Engineer: A tryptophan stands out on one strand of this site, with a second tryptophan and several arginines close by. The protein is an ArsR/SmtB family transcription factor from Micrococcales, and the binder is an antibody Fv.

The target sequence: MSAEELPIAQACIPTTVEAISIEAATEMSIVFKALTDPLRVRMLAAIASDSRGECCVCDLAELANVSQPTVSHHLRVLKDSGLVTSQRRATWVWYRLAPGREPTVSTLLTILNARPVPANARTSA

The starting Fv: VH: QVQLQQSGPGLVKPSQTLSLTCAISGDSVTSRHVAWNWIRQSPSRGLEWLGRIYYRSKWNNDYALSVKSRITINPDTSKNQFSLQLNSVTPEDTAVYYCARVDYETREIESIWGQGTLVTVSS VL: DIQMTQSPSSLSASVGDRVTITCRASQTVETNLAWYQQKPGKAPKLLIYATDSLKSGVPSRFSGSGSGTDFTLTISSLQPEDFATYYCQQSYNRSTFGQGTKVEIK

Predicted starting complex, target first:
Amino acid sequence: MSAEELPIAQACIPTTVEAISIEAATEMSIVFKALTDPLRVRMLAAIASDSRGECCVCDLAELANVSQPTVSHHLRVLKDSGLVTSQRRATWVWYRLAPGREPTVSTLLTILNARPVPANARTSA
Amino acid sequence: QVQLQQSGPGLVKPSQTLSLTCAISGDSVTSRHVAWNWIRQSPSRGLEWLGRIYYRSKWNNDYALSVKSRITINPDTSKNQFSLQLNSVTPEDTAVYYCARVDYETREIESIWGQGTLVTVSS
Amino acid sequence: DIQMTQSPSSLSASVGDRVTITCRASQTVETNLAWYQQKPGKAPKLLIYATDSLKSGVPSRFSGSGSGTDFTLTISSLQPEDFATYYCQQSYNRSTFGQGTKVEIK
Repeated sequence: MSAEELPIAQACIPTTVEAISIEAATEMSIVFKALTDPLRVRMLAAIASDSRGECCVCDLAELANVSQPTVSHHLRVLKDSGLVTSQRRATWVWYRLAPGREPTVSTLLTILNARPVPANARTSA
Repeated sequence: QVQLQQSGPGLVKPSQTLSLTCAISGDSVTSRHVAWNWIRQSPSRGLEWLGRIYYRSKWNNDYALSVKSRITINPDTSKNQFSLQLNSVTPEDTAVYYCARVDYETREIESIWGQGTLVTVSS
Repeated sequence: DIQMTQSPSSLSASVGDRVTITCRASQTVETNLAWYQQKPGKAPKLLIYATDSLKSGVPSRFSGSGSGTDFTLTISSLQPEDFATYYCQQSYNRSTFGQGTKVEIK
């Protein structure tokens, strides 16, 4: 049995699955693009695991050891992707998972094997 | 239970400095996401926010523009207190003065006020 | 500073009346608007934060609405304990109270 005449050609013709619509693929693409930066992955994990269900910009800046404008930029990218929402409280801005996105974010973090970093153990190993 | 206890003189002469202290129990003056405010109230002007301090990497303050040239709000971490100093007072500074803790850590804002101190500015 | 103008300055109403108090900001405060209730001899009490969010323990007859520069506090059916002075407060830039609205028994 020649590999060039049968097995490869038939294996290259999917017969069982057109599983993902263009709309779903587009949404997934936007979400994955938002997670191509290690800081955004760390911040999303921190927000998802926070006992209050939300994190302030100032706390995330401390955790990541970067400036608040830098954190704000990255949080805007996560917000524009639909993963998080924000609320201003005086001089503090708080971020939480967007309503209905908790299962999606949980699945993404499981796939990425991301774990929250304890506050008193800010080790980047 | 967070409680705020105010202290300070109730009578101050014109041109002198008004000084009040707010003692905090059940919380730390350095608590994250909390602002420590001074507000005053007179029959003619109603409620007037004077300013606040909060700890975020360092001590920060915001003062109402109407009093910015005369006001100072300071923390005292060793006594777990914060204070108000208002310089060069006139009888128009006569009011009930309140300290207030506003907690922004939860979605539901928490606002706790001291008991109030009447300060009269007169000769 | 952002000026907050309440209307009316005072009103007389009977138990059961619907009461509406408005607050106008000199520039946008987005949704950073709170409503306080104050009774004589007491410190003000927070009723509503973030324009329309009711504090725990505040009766559902109180409601808030608006955004940007125009805000409303509504008491749907006035009760005897609601006779008080009401203040709006913005916290978008520093902070400013409105001048207050006294709600009195007719």

Analyst: That tryptophan is W92. Binder residues carry HC or LC, for heavy or light chain, and are numbered sequentially along each; unlabelled residues are the target's. However believable they seem, all structures and binding effects here are computed, not measured. Each variant is compared with the parent, the best design so far.

Engineer: Take HC Y54W, R56S and Y104M. In CDR-H2, HC Y54 rests on T91 and W92, while HC R56 touches C58 and hydrogen-bonds to T91. In CDR-H3, HC Y104 lies against R89, A90 and W92, its backbone bonding to R89 and W94.

Analyst: Predicted binding is far weaker, and no reliable pose emerges. All three replacements disturb contacts around the T91 loop, so the blame can't be divided.

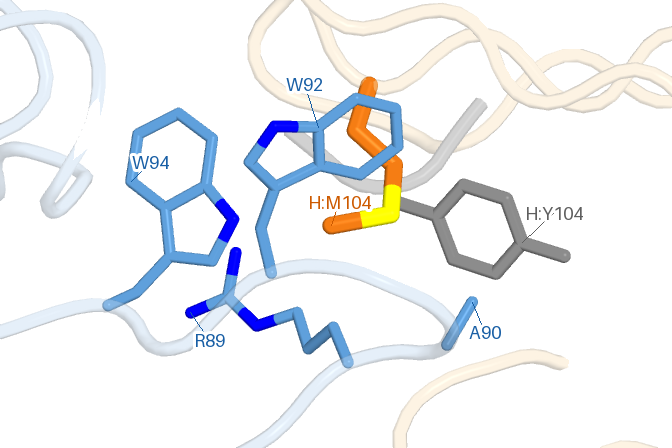
HC Y104M with R89, A90, W92 and W94; close-ups show old side chains in gray, new ones in orange and target residues in blue. These views use one predicted model apiece and draw its polar contacts as dashes; the description keeps to bonds found in a majority of the models.

Engineer: What about LC N32P alone? This CDR-L1 asparagine only grazes R88 and A90.

Analyst: It is predicted to diminish binding sharply, leaving the placement uncertain. Such faint contacts don't explain that. Proline restricts the backbone and lacks an amide hydrogen, so it may distort the loop.

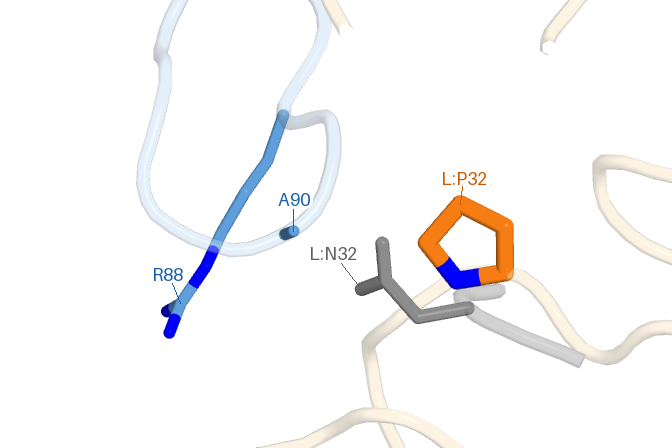
LC N32P near R88 and A90, overlaid on the parent's pose.

Engineer: Suppose HC R56S comes with HC R32K and LC Y92V. HC R32, in CDR-H1, forms salt bridges with D59 and E62. LC Y92, in CDR-L3, leans on R88 and bonds to it through its own backbone.

Analyst: Predicted binding is much weaker, with no dependable model of the complex. Lysine keeps the charge, but serine and valine shorten side chains that reach the target. Any of the three could contribute.

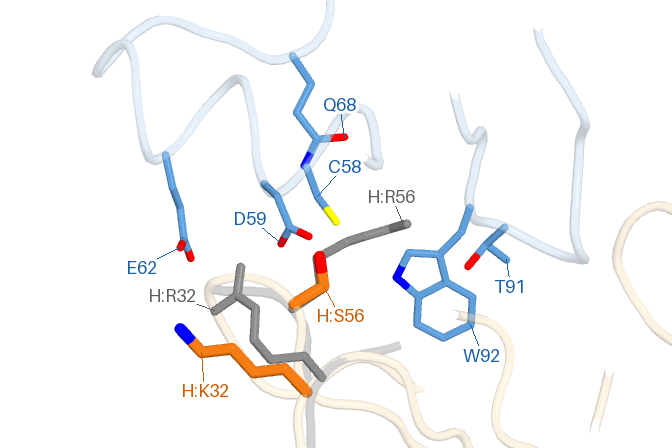
HC R56S and R32K on the parent's pose, with C58, D59, E62, Q68, T91 and W92.

Engineer: And HC H33F? That CDR-H1 histidine sits against C56, W92 and W94 and hydrogen-bonds to D59.

Analyst: Predicted binding is stronger, so this becomes the parent. Phenylalanine gives up the D59 bond, keeps the other contacts and adds C58. A nonpolar ring probably suits this patch of cysteines and tryptophans better. Nearby, HC R56 leaves C58 for W92 and a bond to Q68, while HC A35 loses touch with W92.

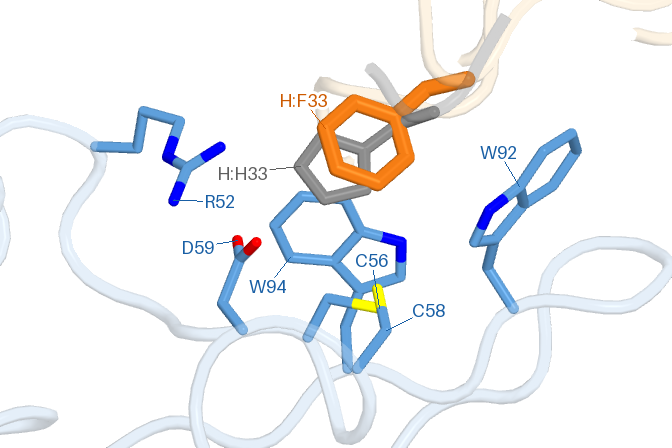
HC H33F among R52, C56, C58, D59, W92 and W94.

Engineer: HC E105, in CDR-H3, now lies along R52 and W94, with a salt bridge to R52 and a backbone bond to R89. What does HC E105S do?

Analyst: Predicted binding is essentially unchanged, and the parent stays. Serine merely brushes R52, E54, R89 and W94. The salt bridge seems dispensable, perhaps because water competes for those charges.

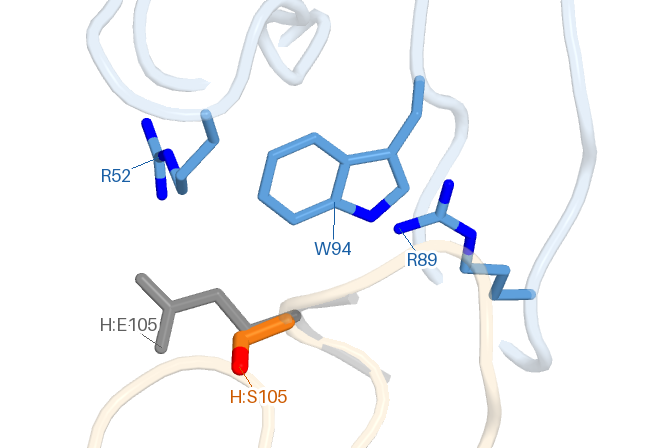
HC E105S beside R52, R89 and W94.

Engineer: How about LC T51A, S91D and N93D? LC S91 skims A90, and the other two have no lasting target contact.

Analyst: The trio is predicted to boost binding and is carried forward. LC D91 still only skims A90 and the others stay clear, so contacts don't explain the gain. Added negative charge may complement the arginine-rich site from a distance, though no replacement is isolated.

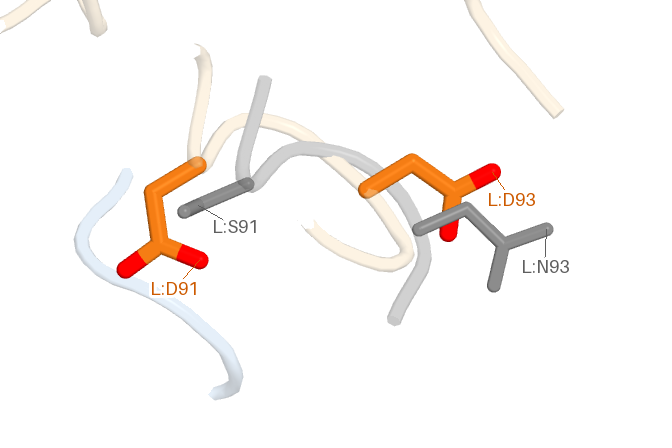
LC S91D and N93D, with no target residue near enough to draw.

Engineer: Consider HC F33N, HC R107W and LC Y92Q. HC F33 covers the cysteines and tryptophans, and LC Y92 holds R88. HC R107 presses against R89 and R96 despite sharing their charge.

Analyst: Here predicted binding is far weaker, without a trustworthy pose. Trading two aromatic rings for polar amides may cost more than any relief of charge repulsion returns.

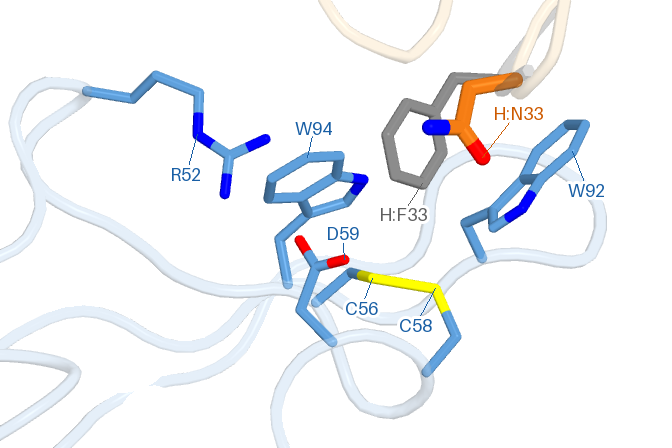
HC F33N on the parent's pose, with R52, C56, C58, D59, W92 and W94.

Engineer: What of a conservative set, HC Y54F, E105D and T106S? The tyrosine meets T91 and W92, the glutamate R52, R89 and W94, and the threonine hardly reaches R89.

Analyst: It is predicted to diminish binding greatly. HC F54 keeps the tyrosine's contacts and HC S106 makes a backbone bond to R89, but HC D105 retains only the salt bridge. The bond from HC R56 to Q68 disappears, as does the one from the HC Y104 backbone to W94. CDR-H3 may have shifted; since serine is tolerated at HC 105, shortening that side chain is an unlikely explanation by itself.

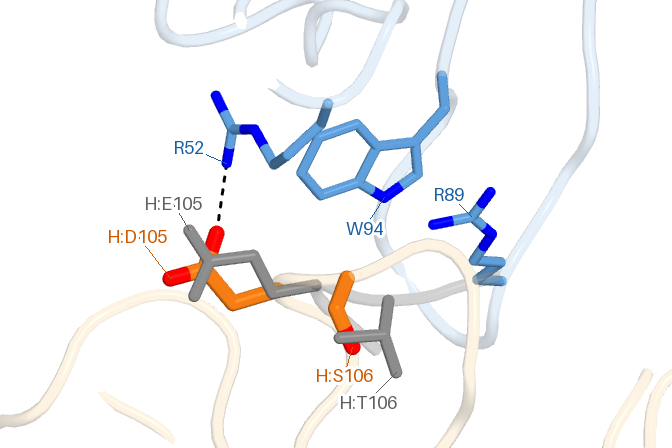
HC E105D and T106S with R52, R89 and W94.

Engineer: Then HC R32D, Y54M and Y104W? The arginine pairs with D59 and E62, and both tyrosines touch W92.

Analyst: Predicted binding is again much weaker, and the pose is unresolved. Aspartate would face acidic residues, a plausible penalty, but the altered packing around W92 could matter as well.

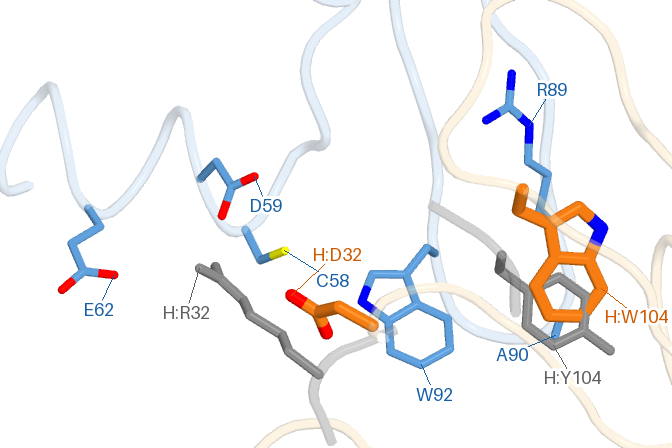
HC Y104W and R32D with C58, D59, E62, R89, A90 and W92.

Engineer: LC A50, in CDR-L2, is just within reach of Q87. How does LC A50K fare?

Analyst: This replacement is predicted to diminish binding. Lysine settles against Q87 and bonds to the R88 backbone, while LC N32 loses the bond it makes to that backbone in the parent. The new bond thus only replaces another, and a positive charge beside R88 and R89 is probably unwelcome.

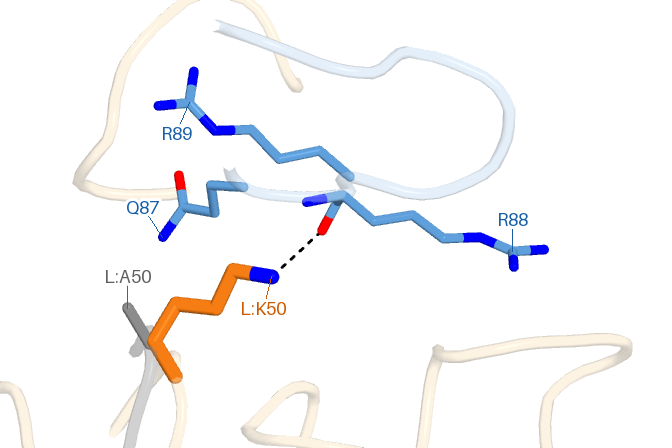
LC A50K beside Q87, R88 and R89.

Engineer: Take HC R107D with LC N32V and D91N. HC R107 adjoins R89 and R96, LC N32 has that bond to R88, and LC D91 grazes A90.

Analyst: For this variant, predicted binding is far weaker and no convincing pose is found. An acid facing arginines looks attractive, but the long HC R107 side chain may supply useful packing. The LC replacements, one removing a negative charge, cloud that reading.

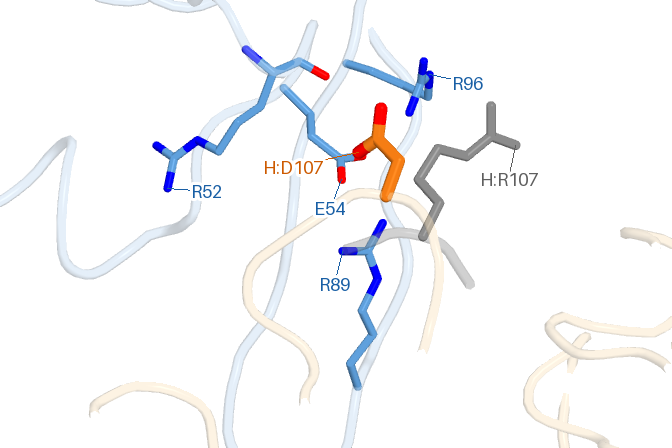
HC R107D on the parent's pose, with R52, E54, R89 and R96.

Engineer: And LC N32V with HC A35M and LC R94G? LC N32 bonds to the R88 backbone; neither of the others touches the target consistently.

Analyst: Predicted binding is stronger, making this the new parent. HC M35 reaches A90 and W92, LC V32 nestles against R88, and LC G94 makes no steady contact. HC R56 loses its bonds to Q68 and the T91 backbone. Extra nonpolar packing and one less positive charge may both help, though the credit is unassigned. Valine at LC 32 is evidently tolerable in this company.

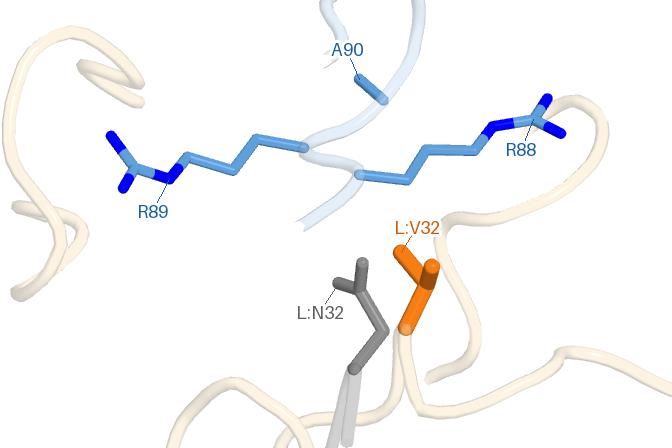
LC N32V with R88, R89 and A90.

Engineer: What happens with HC R56K, HC Y104P and LC A50R? HC R56 still bonds to T91 and touches W92, HC Y104 spans R89 to W94, and LC A50 brushes Q87.

Analyst: Together they are predicted to diminish binding severely, with no clear placement. Proline removes a ring and may disrupt backbone bonding, while arginine echoes the earlier lysine at LC 50. Neither is established as the cause.

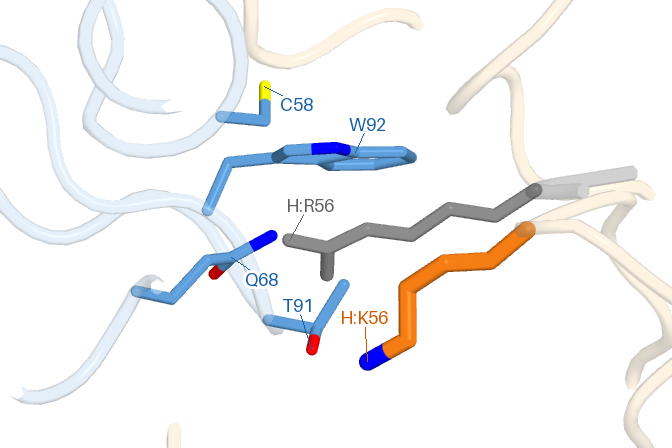
HC R56K on the parent's pose, with C58, Q68, T91 and W92.

Engineer: How about HC F33G, HC Y54D and LC Y92E? Both HC rings contact W92, and the LC ring contacts R88.

Analyst: Predicted binding is far weaker, and the complex has no credible pose. Losing three aromatic side chains probably strips away too much packing, whatever the added acids offer.

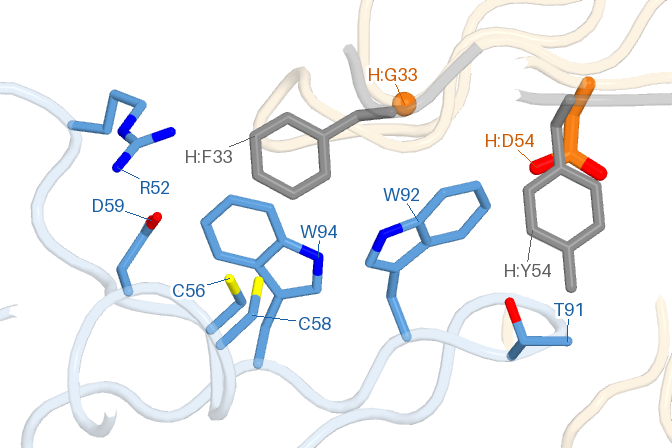
HC F33G and Y54D with R52, C56, C58, D59, T91, W92 and W94.

Engineer: And HC E105Y, replacing the glutamate that pairs with R52 and touches R89 and W94?

Analyst: Predicted binding stays about level, so the parent is retained. Tyrosine lies against R52 and W94, hydrogen-bonds to R52, and makes backbone bonds to R52 and R89. As with serine, the position seems not to need a charge.

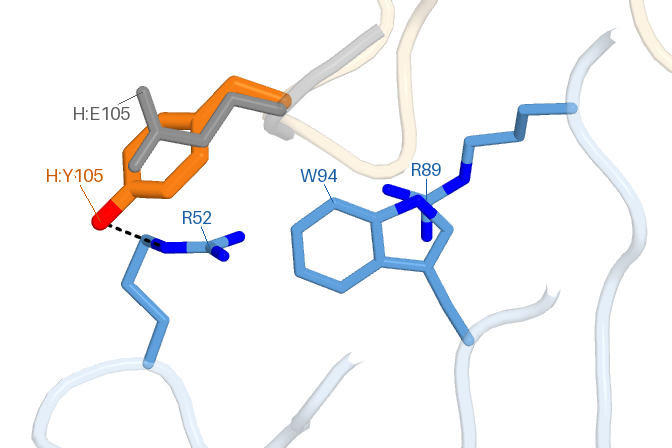
HC E105Y with R52, R89 and W94.

Engineer: Which design comes out best overall?

Analyst: The one carrying HC H33F and A35M with LC N32V, T51A, S91D, N93D and R94G. Its predicted binding is far stronger than the starting Fv's, though the modelled interface is only moderately certain.

Its sequence: VH: QVQLQQSGPGLVKPSQTLSLTCAISGDSVTSRFVMWNWIRQSPSRGLEWLGRIYYRSKWNNDYALSVKSRITINPDTSKNQFSLQLNSVTPEDTAVYYCARVDYETREIESIWGQGTLVTVSS VL: DIQMTQSPSSLSASVGDRVTITCRASQTVETVLAWYQQKPGKAPKLLIYAADSLKSGVPSRFSGSGSGTDFTLTISSLQPEDFATYYCQQDYDGSTFGQGTKVEIK

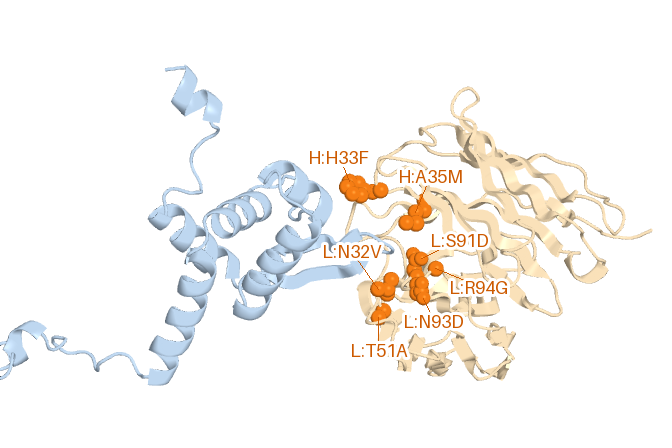
The final complex, with the target in pale blue, the binder in pale orange and side chains that differ from the start as orange spheres.

Engineer: So what does this target want from a binder?

Analyst: The predictions favor nonpolar cover around W92. The clearest evidence is for phenylalanine at HC 33, which also meets C56, C58 and W94. Methionine at HC 35 and tyrosines at HC 54 and 104 surround W92, with the CDR-H3 backbone bonding to R89 and W94. HC R32 pairs with D59, HC R56 bonds to T91, and LC V32 and Y92 flank R88. Support for these comes from modelled contacts and grouped replacements, as does the apparent preference for a less positive CDR-L3. HC 105 accepts glutamate, serine or tyrosine.

The predictions argue against proline at LC 32, positive charge at LC 50 and removing several interface rings at once. They also counsel caution at HC R107: despite the like charges around it, both variants that replace it have much weaker predicted binding.